The target is a glutaredoxin family protein from Gracilibacillus thailandensis.

Target sequence: MKGENVMKQVILYSSDHCIFCVKMKEWLKQNQISYIDKNLKKREYSQELKQYNAVGIPFILIIDNKTNDKKIVQGFQPDLVKKYLND

Starting nanobody, numbered sequentially along the chain: QVQLQESGGGLVQAGGSLRLSCAASGNISDFFAMGWYRQAPGKEREFVASITIFGNTDYADSVKGRFTISRDNAKNTVYLQMNSLKPEDTAVYYCAVAGGMFGRSESAYDYWGQGTQVTVSS

Structure prediction before any mutation:
């Protein structure tokens, strides 16, 4: 069986010109949180984010793999990310 | 580095109109939001208007209904149409771009233009 138990999926929408996106990536790395980076250079990711009516990036989508429940964090809010990962 | 250049300022009579332009050296589609701020002599710089890459807009109450922010991605330019101008609108107007945040806080905006003077005479 696999050596890890992944309960949540983390998706980060980001851009290269976003200072707080860089800080969020650093924080996620330091806390050993795996994530999928969706850079807004790609039109498909920009269109995904538009459908959420986003008001900022870094935009983090946390999906509970068991229930498919979704939590959203907009902006650099690592304490809220940590809270949603522990729920 | 992104460079921003405002134009379209000048002297106008109260009740008149001006259209400000902000040309960017980088691709404006790479920024989450663009905005306009203004600073009158002896006052703190204040939010005027902003627009996101998705077209969502925000306006200060003092300009709502009179000012319209818009963008032209093909020309890499953001505009501020100012109608029904009042002497209280007299200020230096600054264009700014934000890499990540949509909102009114100046701290969300990473790059700023040099400003263009708007003077509204009574």
């Amino acid at each position: 069986m696999k050596g890890e138990n992944v309960m949540k999926q983390v998706i980060l929408y980001s851009s290269d010109h976003c200072i707080f996106c860089v800080k969020m990536k650093e924080w996620l790395k330091q806390n050993q949180i795996s994530y999928i980076d969706k850079n807004l250079k790609k039109r498909e990711y920009s269109q995904e984010l538009k459908q959420y009516n986003a008001v900022g990036i870094p935009f983090i989508l946390i999906i509970d793999n068991k229930t498919n429940d979704k939590k959203i964090v907009q902006g650099f809010q690592p304490d809220l990310v940590k809270k949603y990962l522990n729920d | 580095q992104v460079q921003l250049q405002e134009s379209g300022g000048g002297l106008v009579q109260a009740g008149g109109s001006l259209r400000l332009s902000c040309a960017a050296s980088g691709n404006i589609s790479d920024f989450f939001a663009m905005g306009w701020y203004r600073q009158a002599p002896g006052k703190e710089r204040e939010f005027v208007a902003s627009i996101t890459i998705f077209g969502n807009t925000d306006y200060a109450d003092s300009v709502k209904g009179r000012f319209t922010i818009s963008r032209d991605n093909a020309k890499n330019t953001v505009y501020l149409q100012m109608n029904s101008l009042k002497p209280e609108d007299t200020a230096v107007y600054y264009c700014a771009v934000a890499g990540g945040m949509f909102g009114r806080s100046e701290s969300a905006y990473d790059y700023w233009g040099q400003g263009t003077q708007v003077t509204v005479s009574s």

All structures and effects on binding below are estimates from structure prediction, and none was measured.

## Mutant 1: G99D

Per the model, G99D moved binding downward from the baseline, the starting nanobody. It replaced a flexible glycine in CDR3 with an acid. Neither design had a reliable placement on the target, so no contact could explain the drop.

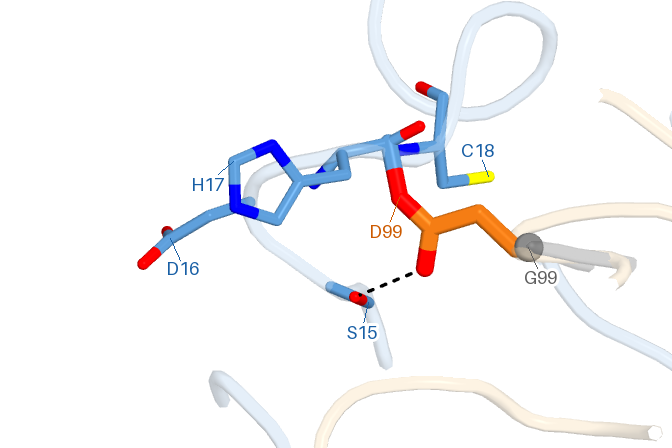
G99D near target S15, D16, H17 and C18, with the old side chain in gray, the new one in orange and target residues in blue. In every panel, a dashed line is a polar contact in that particular model; some don't hold up in repeat predictions, and the text doesn't count them.

## Mutant 2: G99K

Versus the baseline, G99K was predicted to bind worse. The placement remained uncertain, but since both charges had now failed here, the sign of the charge was probably not the issue.

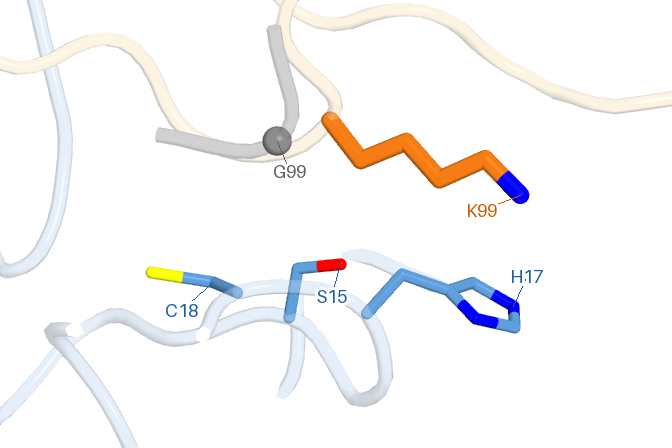
G99K near target S15, H17 and C18.

## Mutant 3: F54L

F54L, in CDR2, made no real difference to predicted binding. Leucine kept the position hydrophobic without the aromatic ring, and the binding mode stayed unresolved.

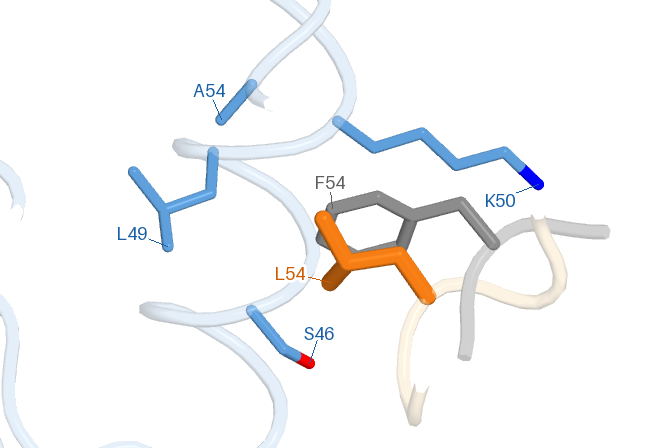
F54L near target S46, L49, K50 and A54.

## Mutant 4: G99E

With G99E installed, the nanobody was an inferior binder in the model. Glutamate reaches one carbon farther than aspartate, yet it too yielded no dependable complex.

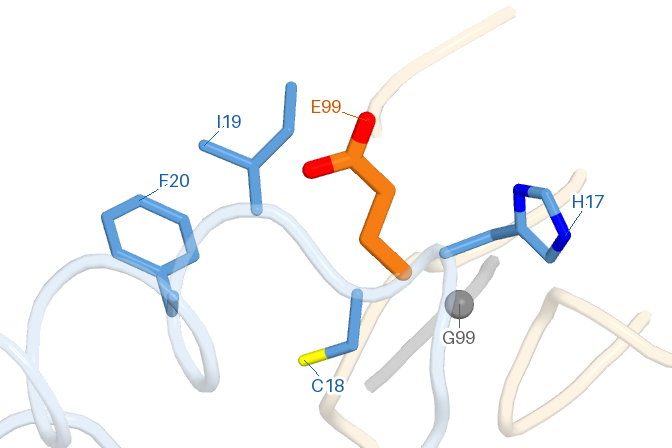
G99E near target H17, C18, I19 and F20.

## Mutant 5: F54E

The F54E substitution seemed to hurt predicted binding. There were no trustworthy contacts to compare, though the tolerance for leucine suggested that this position preferred a greasy side chain to an acid.

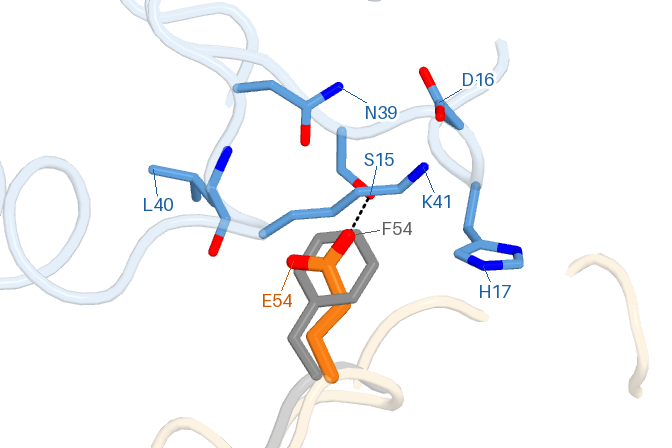
F54E near target S15, D16, H17, N39, L40 and K41, with the old binder laid onto the new pose.

## Mutant 6: D30S/G99R

Modelled binding fell with D30S/G99R. The pair removed an acid from CDR1 and added a base to CDR3, again without a settled placement. Their effects could not be separated, and the starting nanobody remained the baseline.

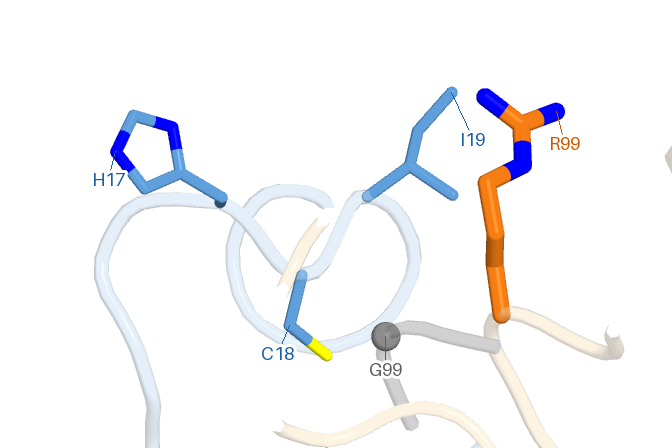
G99R near target H17, C18 and I19.

## Mutant 7: F102Y

Against the baseline, F102Y was predicted to bind better. The model now placed the nanobody with confidence, with Y102 of CDR3 resting against target Q74 and G75. The added hydroxyl may have suited that polar surface, although it showed no hydrogen bond. This mutant became the baseline.

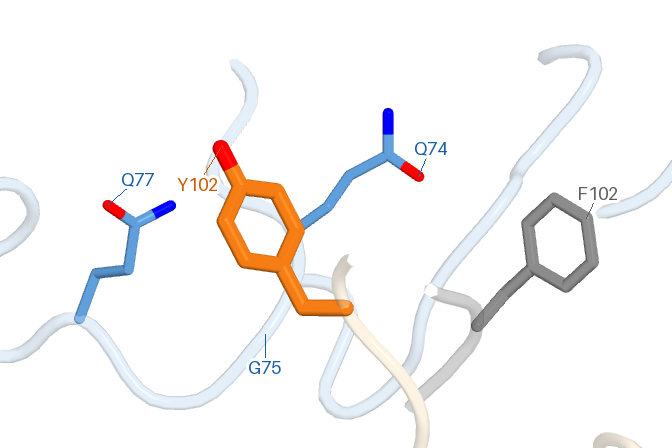
F102Y near target Q74, G75 and Q77, with the old binder laid onto the new pose.

## Mutant 8: N56R/G99L

N56R/G99L improved predicted binding. In CDR2, N56 had hydrogen-bonded to the backbone of target A54, whereas the longer R56 lay against target N53 and hydrogen-bonded to it. G99 had grazed target S15, H17, C18 and I57, and L99 only brushed H17 and I57.

The interface also rearranged. Binder I28 took over from D30 and F31 against target H17, while binder I53 met target S46 and binder F54 met target Q47. Binder M101 lost its backbone hydrogen bond with target I57. Neither substitution could be credited alone, and both were carried forward.

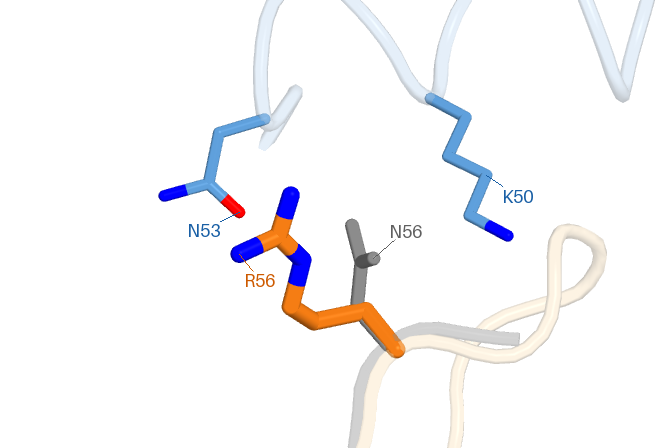
N56R near target K50 and N53, with the old binder laid onto the new pose.

## Mutant 9: G100D

With G100D installed, the nanobody was computed to be a superior binder. In the baseline, G100 of CDR3 made a backbone-to-backbone hydrogen bond with target I57. D100 kept it and also packed against target C18 and I57. No salt bridge appeared, so the gain plausibly came from added contact or a stiffer loop. G100D joined the baseline.

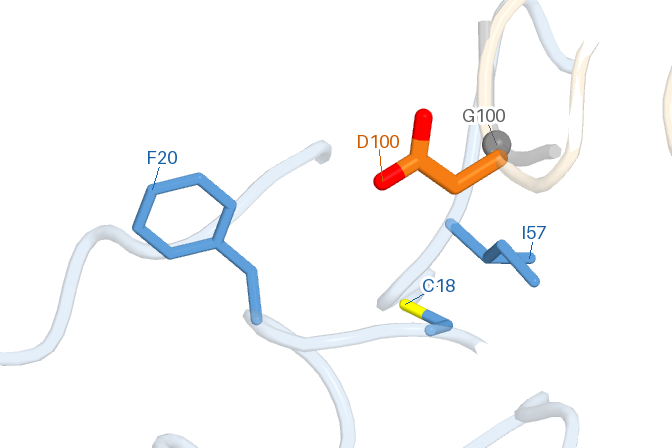
G100D near target C18, F20 and I57.

## Mutant 10: R56S

R56S appeared to hurt predicted binding severely. R56 had been hydrogen-bonding to the backbone of target N53, and with serine the whole placement became uncertain. Serine can donate a hydrogen bond but was probably too short to make this one.

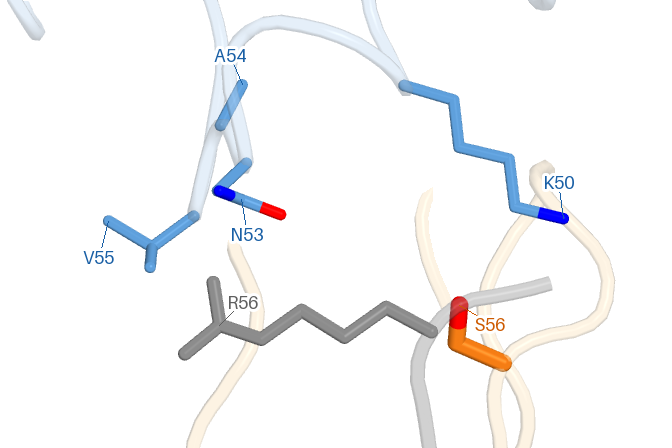
R56S near target K50, N53, A54 and V55.

## Mutant 11: R56Y

Per the model, R56Y sent binding sharply downward, and again no reliable complex formed. Size alone evidently could not replace the bond to target N53. Arginine's flexible reach and multiple donors likely mattered, so R56 stayed.

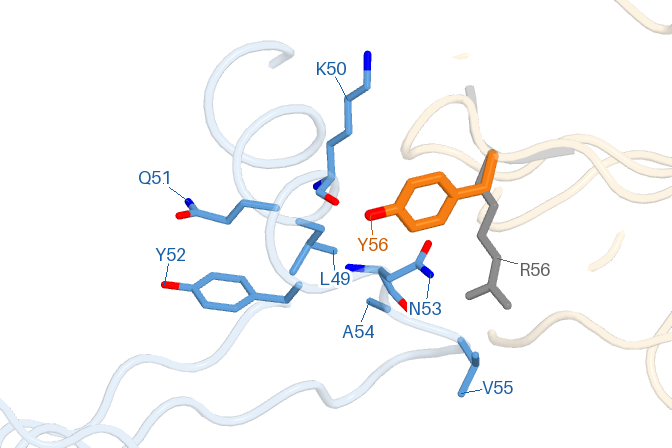
R56Y near target L49, K50, Q51, Y52, N53, A54 and V55, with the variant laid onto the earlier design's pose.

## Mutant 12: I53A

Compared with the baseline, I53A was expected to bind far worse. Binder I53, in CDR2, had sat against target S46, and trimming it to a methyl group left the binding mode undefined. The branched side chain may have filled space at the interface or supported the loop. It was retained.

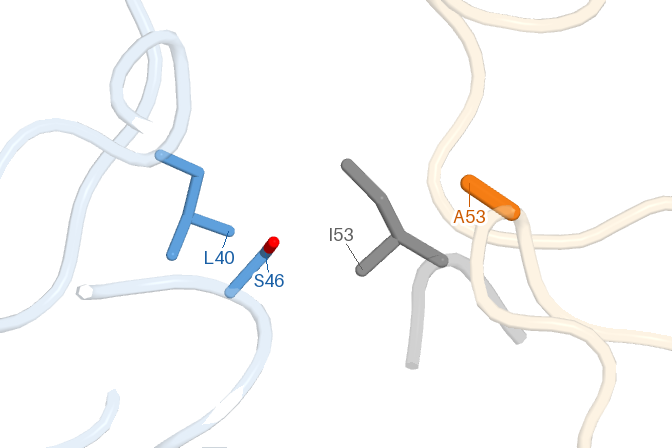
I53A near target L40 and S46.

## Mutant 13: F54Y

F54Y made the nanobody bind better in the prediction. F54 had packed against target Q47, L49, K50, N53 and A54. Y54 kept all but Q47 and added a hydrogen bond to the backbone of A54, suggesting that this site rewarded a ring with a polar tip.

In CDR1, D30 gained a hydrogen bond to target H17 and contact with target L40, while F31 replaced I28 against H17. F54Y was carried forward.

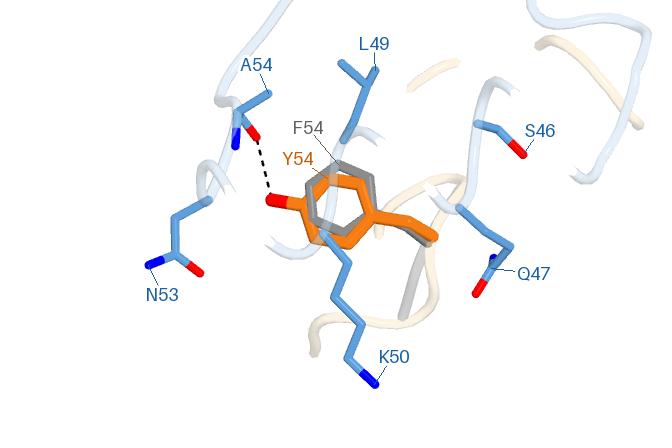
F54Y near target S46, Q47, L49, K50, N53 and A54.

## Mutant 14: F32I

With F32I, the nanobody became a far poorer binder in the model. F32 of CDR1 had covered target A54, V55, G56 and I57, a largely nonpolar stretch of loop. Isoleucine gave no dependable placement, presumably because a shorter, branched side chain could not cover the loop as a flat ring did. The baseline kept F32.

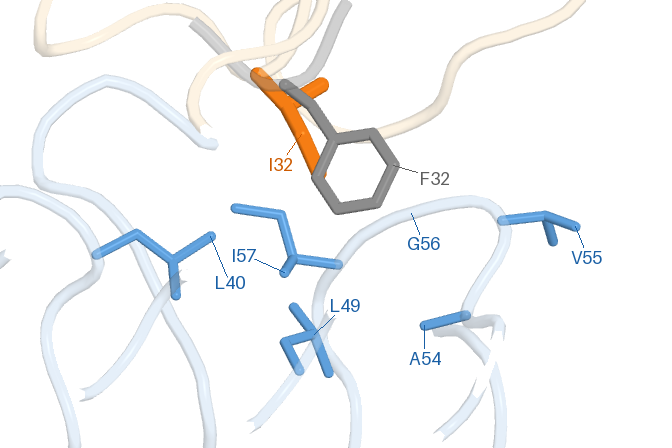
F32I near target L40, L49, A54, V55, G56 and I57.

## Mutant 15: Y102F

The Y102F reversion seemed to help predicted binding. By now Y102 lay against target V55 and shared a backbone hydrogen bond with it, and F102 preserved both contacts. In CDR1, I28 returned to target H17, F31 left it, and D30 lost its contacts with H17 and L40.

The unchanged local contacts did not explain the gain. One inference was that the hydroxyl had suited Q74 and G75 but was unhelpful beside a nonpolar valine, so an earlier substitution can be worth retesting after the interface shifts. This mutant became the baseline.

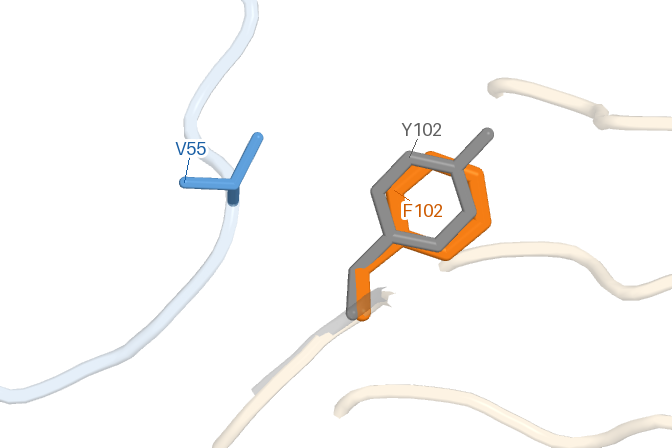
Y102F near target V55.

## Mutant 16: F32Y

Modelled binding went down with F32Y. F32 had packed against target L40, A54, V55, G56 and I57. Y32 stopped packing against A54 but hydrogen-bonded to the backbones of A54 and G56. Those bonds apparently did not repay the cost of burying a hydroxyl and disturbing the fit, so F32 stayed.

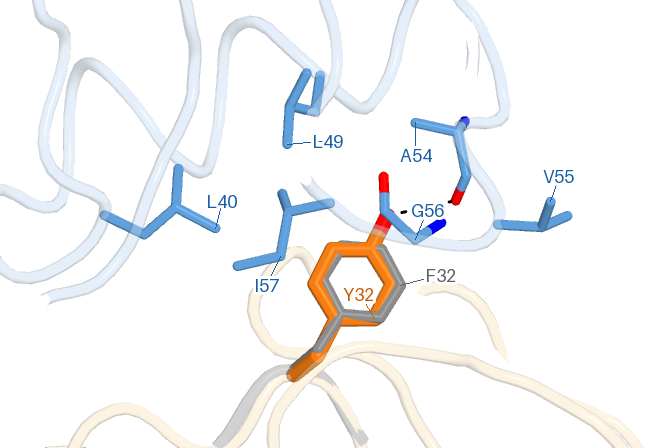
F32Y near target L40, L49, A54, V55, G56 and I57.

## What the target wants from a binder

The best design was mutant 15, carrying F54Y/N56R/G99L/G100D relative to the start. It had a confidently modelled interface and was predicted to bind far better than the starting nanobody.

Final sequence: QVQLQESGGGLVQAGGSLRLSCAASGNISDFFAMGWYRQAPGKEREFVASITIYGRTDYADSVKGRFTISRDNAKNTVYLQMNSLKPEDTAVYYCAVALDMFGRSESAYDYWGQGTQVTVSS

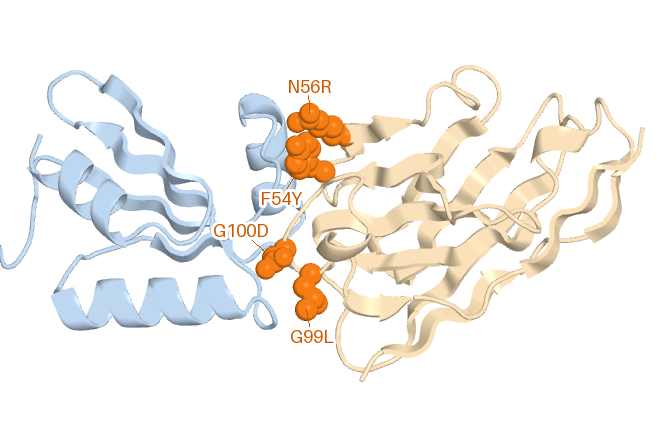
The final complex, with the target in pale blue, the binder in pale orange and side chains that differ from the start as orange spheres.

The predictions favored gripping the target loop from N53 to I57 with all three CDRs. In CDR1, binder position 32 needed a plain aromatic ring over that loop and target L40. In CDR2, they favored a bulky hydrophobe at 53 against target L40 and S46, tyrosine at 54 to combine packing with a bond to the A54 backbone, and arginine at 56 to reach the N53 backbone. In CDR3, D100 and F102 paired their backbones with target I57 and V55 while adding side-chain packing, with phenylalanine preferred at 102 in this arrangement. Binder I28 and D30 touched target H17 and K41, though their contacts shifted between designs.

The predictions argued against isoleucine or tyrosine at binder position 32, alanine at 53, and serine or tyrosine at 56. Charge at 99 and an acid at 54 also fared poorly, but were tested only before a reliable placement emerged. Extra hydrogen bonds were no guarantee of improvement: a hydroxyl was favored at 54, while the nonpolar surface under position 32 favored bare phenylalanine.